Side-chain substitutions in a minibinder against a Sesamum Gag-pol polyprotein

The target sequence came from a Gag-pol polyprotein of Sesamum: MLRMKEVYAVPDRHIRYAATKAFFGTKMAEGSSVQSYGVKMLSLVKTLEDLKAGLENDTYIDVILQSLPPSYDPFIVNYNMDGLEKSIHELFNMLVQYEATTTRAAVLVGESSTSKRKTREPDDGRGRRARERLS

The starting design was a 64-residue minibinder: SKYLEAKVEYYRGMLKDWAEIVKKLLAIKSKREARKHGLKLLRFVYGINYSEAEYFYGEVLKMN

Structure prediction before any mutation:
């Protein structure tokens, strides 16, 4: 029953609902920091675990992967193909390294830093690779 | 069922949020596994029994 009449004060219920909605509903914006996103998502997972939600690690991982923007599709494909079984902390460590590698490659190719039409890196997803996954 | 229908209508806004949660579960799990997780989450959030969670889950699926 979702009606409050069985429990007149349910502060834990509100917290449980908010944490569940936030965890499943949060998405990482394209171009934002995965480090910051990891802090946010780890905090939500800790809240759910402290409240004894009973979710399994692979469910947390799958929701987190699904919440990433399209530029992370190559990471997601590789993670799933390799059958990796990482902790959430290990996952974010890998994502931070992936972001750094991808960002550094894009910066080196886009030397002018303005992202003019002249960025001719095969790298920014090696064009083809990243575009293919985005499509 | 009329009692349960009235309760679902009263919490219609929450059904919308749950539809999004269930949609994400279906994107990452089989239909059977998504149902298992969805029922667990409903029972976790509302402290309801299995039968009540099953009824609510069915209503959530109708939102999609």
């Amino acid at each position: 029953m979702l009606r409050m009449k069985e429990v007149y004060a349910v502060p834990d219920r509100h917290i449980r609902y908010a944490a569940t909605k936030a965890f499943f509903g949060t998405k990482m914006a394209e171009g934002s920091s995965v480090q910051s996103y990891g802090v946010k998502m780890l905090s939500l997972v800790k809240t759910l675990e402290d409240l004894k939600a009973g979710l399994e690690n692979d469910t947390y991982i799958d929701v987190i992967l699904q919440s990433l923007p399209p530029s992370y599709d190559p990471f997601i494909v590789n993670y799933n193909m390799d059958g990796l079984e990482k902790s959430i902390h290990e996952l974010f460590n890998m994502l931070v390294q992936y972001e750094a590698t991808t960002t550094r490659a894009a910066v080196l190719v886009g030397e002018s830093s303005t992202s003019k039409r002249k960025t001719r890196e095969p790298d920014d997803g090696r064009g083809r690779r990243a575009r293919e996954r985005l499509s | 069922s009329k009692y349960l229908e009235a309760k679902v209508e009263y919490y219609r806004g929450m059904l919308k949020d749950w539809a999004e949660i269930v949609k994400k579960l279906l994107a990452i799990k089989s239909k059977r596994e998504a149902r298992k997780h969805g029922l667990k989450l409903l029972r976790f959030v509302y402290g309801i029994n299995y039968s009540e969670a099953e009824y609510f889950y069915g209503e959530v699926l109708k939102m999609n």

The site was mostly helical. The binder's first helix lay along target Tyr17, Lys21 and Phe24 and reached Asp62 and Gln66. Its second helix met target Arg13, Arg16, Thr20, Leu48, Leu51, Thr59 and the loop from Lys52 to Glu56. All structures and outcomes here were computed, with no experimental measurement behind them.

The first trial combined Y10N and I48V, which, per the model, probably impaired recognition of the target severely. Neither position held a steady target contact before or after, although binder Phe44 lost its packing against target Leu48. The contacts hardly explained so large an effect. The starting sequence remained the working design.

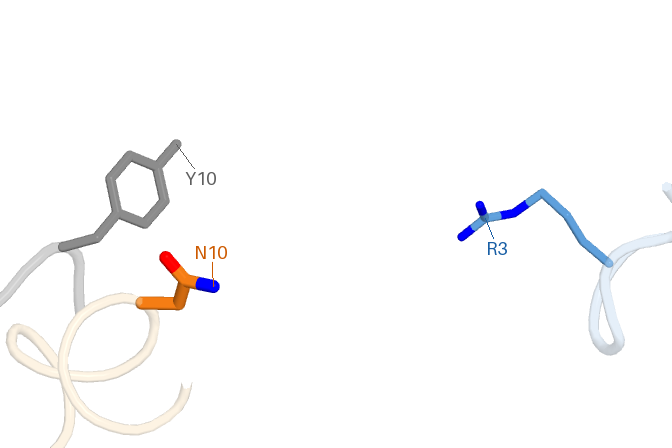
Y10N is shown near target Arg3, with the old side chain gray, the new one orange and the target residue blue. Only one of the repeated predictions is pictured each time, with dashes for its possible hydrogen bonds; the text counts only contacts that most of the models share.

The next trial, V45D with I48Y, greatly weakened predicted affinity. Binder Val45, in helix 2, had rested against target Tyr17 and Thr20, while loop residue Ile48 had no lasting partner. The variant could not be placed reliably on the target, perhaps because burying a carboxylate at position 45 was costly.

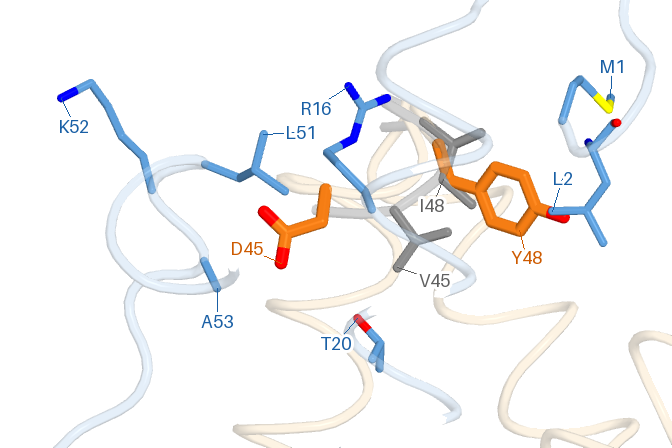
V45D and I48Y are overlaid on the earlier pose near target Arg16, Thr20 and Leu51.

When M14E and G58D were applied, binding was expected to strengthen. In helix 1, Glu14 kept methionine's packing against target Tyr17 and added a salt bridge to target Arg13. Binder position 58, in helix 3, stayed out of contact, making the new charge pair the likelier cause. Both substitutions entered the working design.

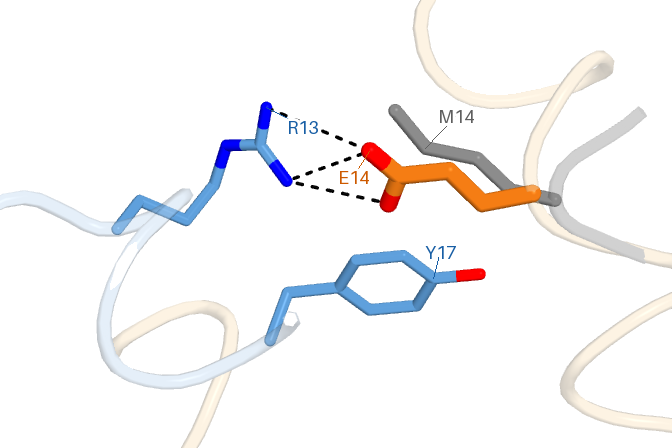
M14E is shown with target Arg13 and Tyr17.

The binder bearing E14L and D17W was predicted to underperform the working design by far, and its placement was uncertain. Leucine could not preserve the salt bridge to target Arg13. Binder Asp17 had hydrogen-bonded to target Tyr17 and paired with target Lys21, so helix 1 gave up acids that had complemented a basic surface.

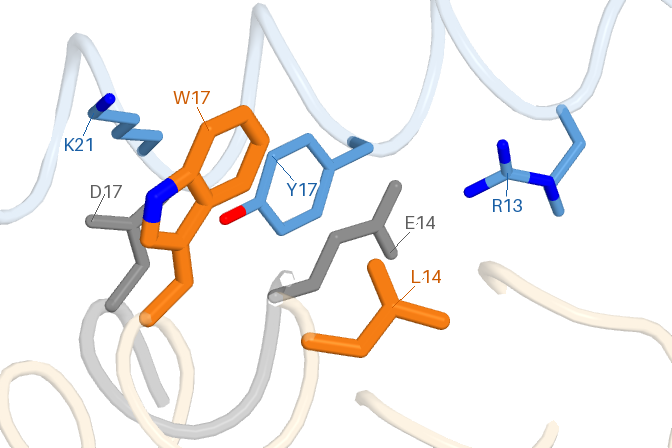
E14L and D17W are overlaid on the earlier pose beside target Arg13, Tyr17 and Lys21.

Computed affinity following E14Q and F44L turned out much lower. Neutral Gln14 still lay against target Tyr17 but lacked the salt bridge. In helix 2, Phe44 had packed against target Arg16, Leu48, Leu51, Lys52 and Ala53; the smaller leucine kept only the Ala53 packing and a backbone hydrogen bond to Arg16. Either loss could have accounted for the decline.

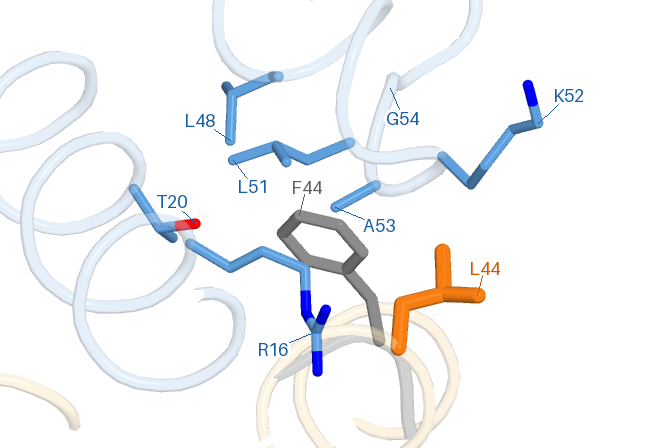
F44L is shown among target Arg16, Leu48, Leu51, Lys52 and Ala53.

With W18F, V22I, R43K and Y46F, predicted affinity fell. Phenylalanine at binder position 18 lost tryptophan's contact with target Tyr17, and Phe46 only grazed target Arg13, where tyrosine had packed. Binder positions 22 and 43 made no steady contact. Thinner packing may have outweighed a new salt bridge from binder Lys36 to target Glu56.

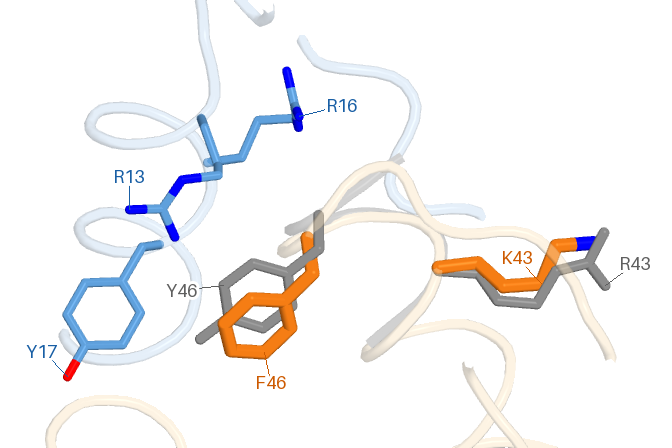
Y46F and R43K are shown with target Arg13, Arg16 and Tyr17.

Per the model, W18M with R32K probably enhanced recognition of the target. Met18 only brushed target Tyr17 and Thr20, but binder Ile21 gained packing against that threonine; position 32 remained out of contact. A flexible side chain may have let helix 1 settle differently, though the contacts gave no clear explanation, since binder Lys24 left target Phe24 and binder Val45 lost its backbone hydrogen bond to target Arg16. Both substitutions were carried forward.

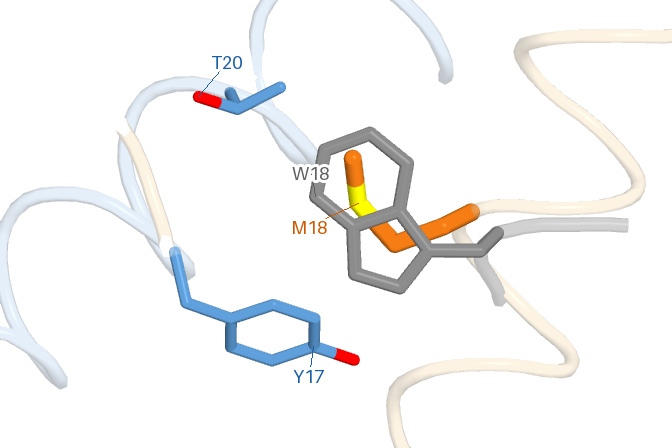
W18M is shown beside target Tyr17 and Thr20.

The trial of K16P, A27K, Y50R and L61I left predicted affinity about as it was. Binder position 27 skimmed target Gln66 as either alanine or lysine, and the other positions had no steady partner. Proline often disrupts a helix, but no net penalty appeared here. The working design was unchanged.

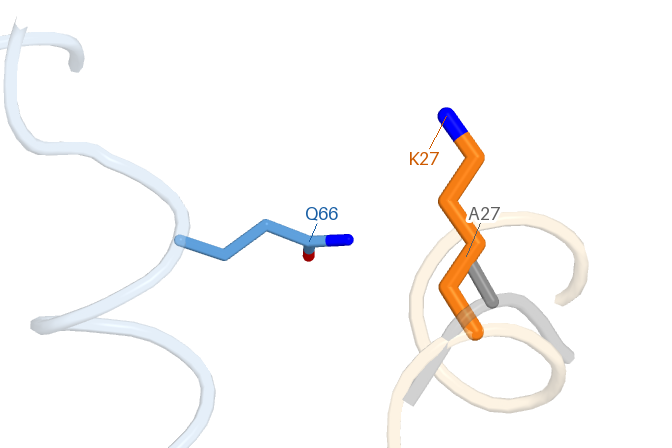
A27K is shown beside target Gln66.

When I28V and F44D were applied, binding was expected to weaken sharply. Val28 preserved isoleucine's packing against target Asp62 and Gln66. Asp44 kept the backbone hydrogen bond to target Arg16 but packed only against target Ala53. Loss of the aromatic ring was the more plausible cause, as a small charged group is a poor partner for the target's leucines.

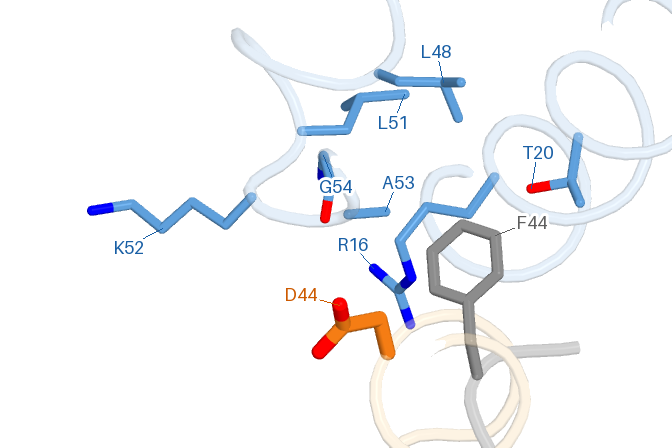
F44D is shown among target Arg16, Leu48, Leu51 and Ala53.

The binder bearing E14L and F44M fell far short of the working design in the predictions, with no dependable binding geometry. Leucine removed the charge facing target Arg13, and methionine, although hydrophobic, lacked phenylalanine's broad, flat face. Their effects could not be separated.

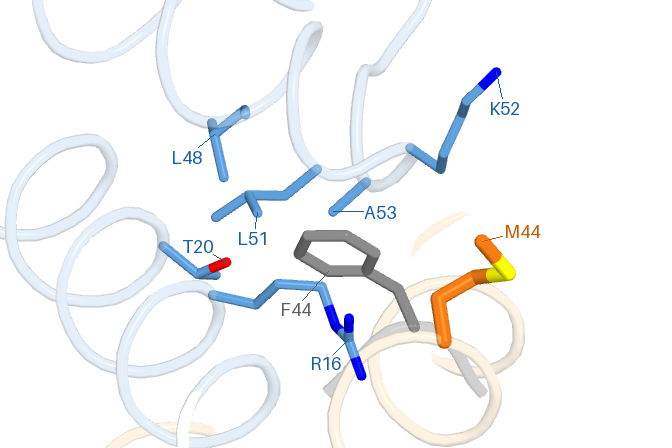
F44M is shown with target Arg16, Thr20, Leu48 and Leu51.

Computed affinity following M18L, K40Q, L41A and V45T turned out higher, and the binder shifted on the target. Thr45 kept valine's packing against target Tyr17, hydrogen-bonded to target Thr20 and restored the backbone bond to target Arg16. Gln40 exchanged lysine's contacts with target Gly54 for packing against target Leu55 and Glu56, with hydrogen bonds to the Glu56 backbone and Thr59. The smaller Ala41 retained target Phe24 but released Leu55, and Leu18 made no steady contact.

Elsewhere, binder Leu25 gained packing against target Asp62 and Gln66, while binder Asp17 lost its salt bridge to target Lys21. Neutral polar groups on helix 2, with less bulk between them, may have favored the new fit, but no substitution was tested alone. All four joined the working design.

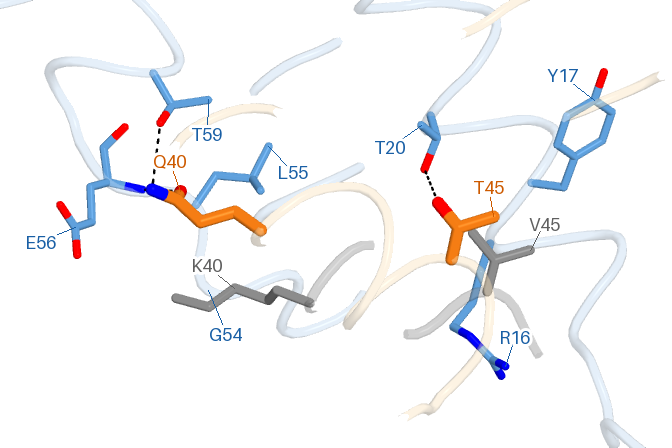
V45T and K40Q are shown with target Arg16, Tyr17, Thr20, Leu55, Glu56 and Thr59.

With L25S and I28M, predicted affinity fell steeply, and no reliable pose emerged. Binder Leu25 had lain against target Asp62 and Gln66, and binder Ile28 against target Leu65, Gln66 and Ile76. A small polar serine and an unbranched methionine probably fitted this surface less well.

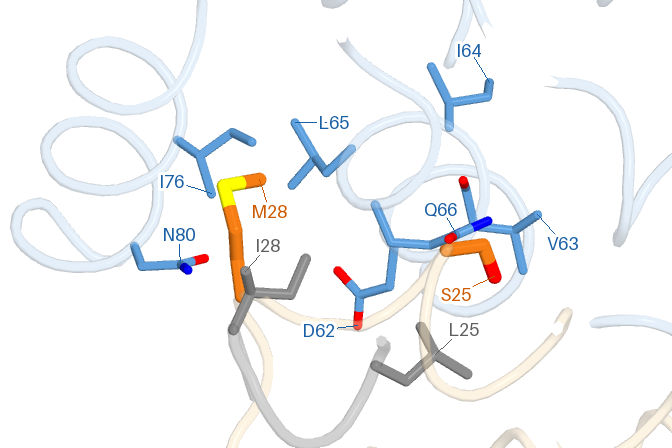
L25S and I28M are overlaid on the earlier pose near target Asp62, Leu65, Gln66 and Ile76.

Per the model, H37T with Q40R probably impaired recognition greatly, leaving the binder's position unresolved. Binder His37 had hydrogen-bonded to target Thr59 and Asp62, sharing the threonine with binder Gln40. The replacements may have been too short at position 37 and too long at position 40 to maintain this network.

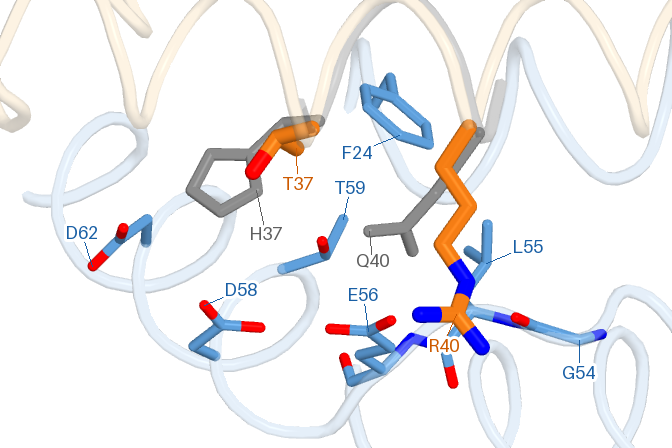
H37T and Q40R are overlaid on the earlier pose near target Glu56, Asp58, Thr59 and Asp62.

The trial of D17E, L25I, K36A and A41E markedly weakened predicted affinity and gave no trustworthy placement. Ala36 removed lysine's salt bridges to target Glu56 and Asp58, while Glu41 put a charge where alanine had met target Phe24. The milder substitutions could also have disturbed the hydrogen bond of binder Asp17 or the packing of binder Leu25.

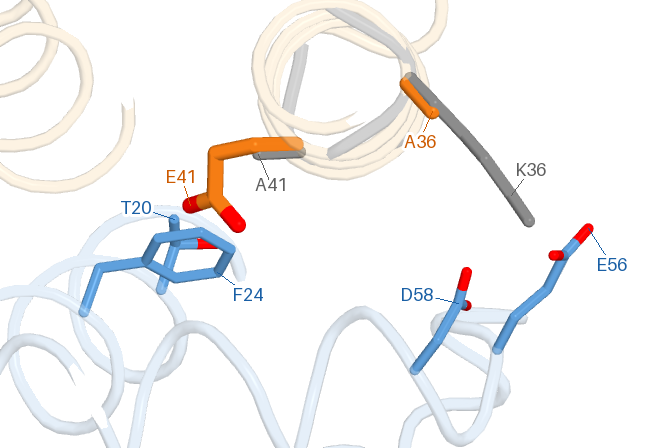
A41E and K36A are overlaid on the earlier pose near target Thr20, Phe24, Glu56 and Asp58.

When Y11W and K36T were applied, binding was expected to weaken greatly, and the model could not settle on a pose. Binder Tyr11 had packed against target Arg13, where tryptophan may have been too bulky. Threonine, like alanine, could not supply the positive charge that binder Lys36 had offered target Glu56 and Asp58.

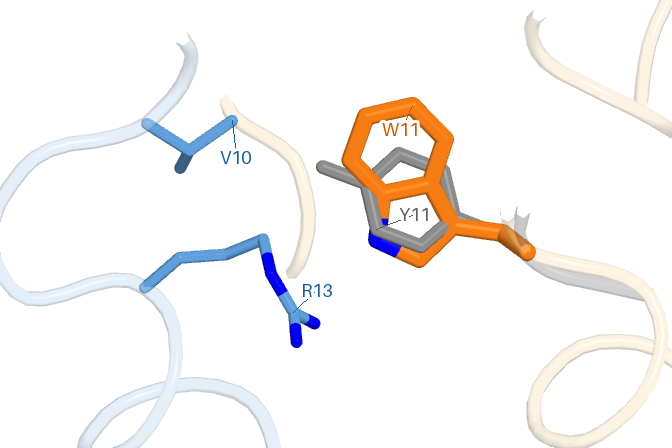
Y11W is overlaid on the earlier pose beside target Val10 and Arg13.

The binder bearing Y10S and E14D was predicted to underperform the working design by a wide margin, again without a reliable pose. Aspartate kept the charge of binder Glu14 but may have been too short to reach target Arg13. Binder Tyr10 had no steady target contact, yet both trials replacing it fared badly, so it may have supported the binder's fold.

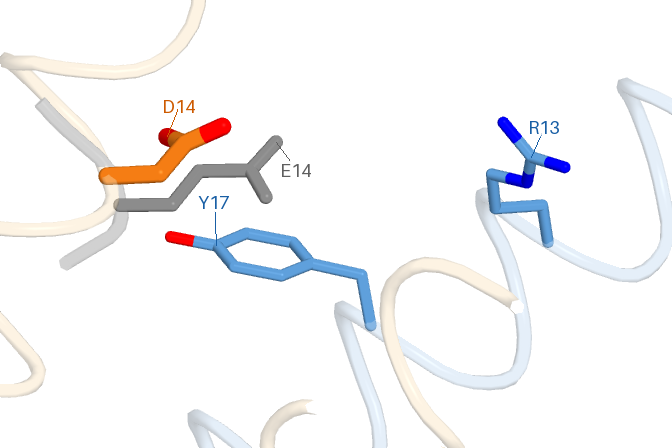
E14D is shown with target Arg13 and Tyr17.

The best design overall came from the eleventh trial and was predicted to bind far better than the start. It carried M14E, W18L, R32K, K40Q, L41A, V45T and G58D, and its interface was modelled with confidence.

Its sequence was: SKYLEAKVEYYRGELKDLAEIVKKLLAIKSKKEARKHGLQALRFTYGINYSEAEYFYDEVLKMN

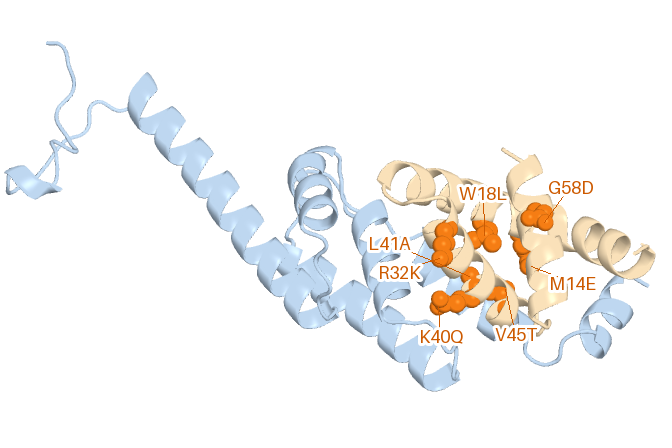
The final complex is shown with the target pale blue, the binder pale orange and side chains that differ from the start as orange spheres.

On binder helix 1, the predictions favored glutamate at position 14 against target Arg13 and Tyr17, flanked by binder Tyr11 and Asp17. Farther along, branched hydrophobic side chains at positions 21, 25 and 28 covered target Phe24, Asp62, Leu65, Gln66 and Ile76. On helix 2, they favored lysine at 36 facing target Glu56 and Asp58, hydrogen-bonding histidine and glutamine at 37 and 40 around target Thr59, alanine at 41 against target Phe24, phenylalanine at 44 against target Leu48 and Leu51, and threonine at 45 beside target Thr20.

The predictions disfavored variants that shortened or neutralized binder Glu14, removed the ring of Phe44 or the charge of Lys36, placed acids at positions 41, 44 or 45, or replaced Tyr10. Because every trial combined substitutions, each of these preferences remained an inference about its position.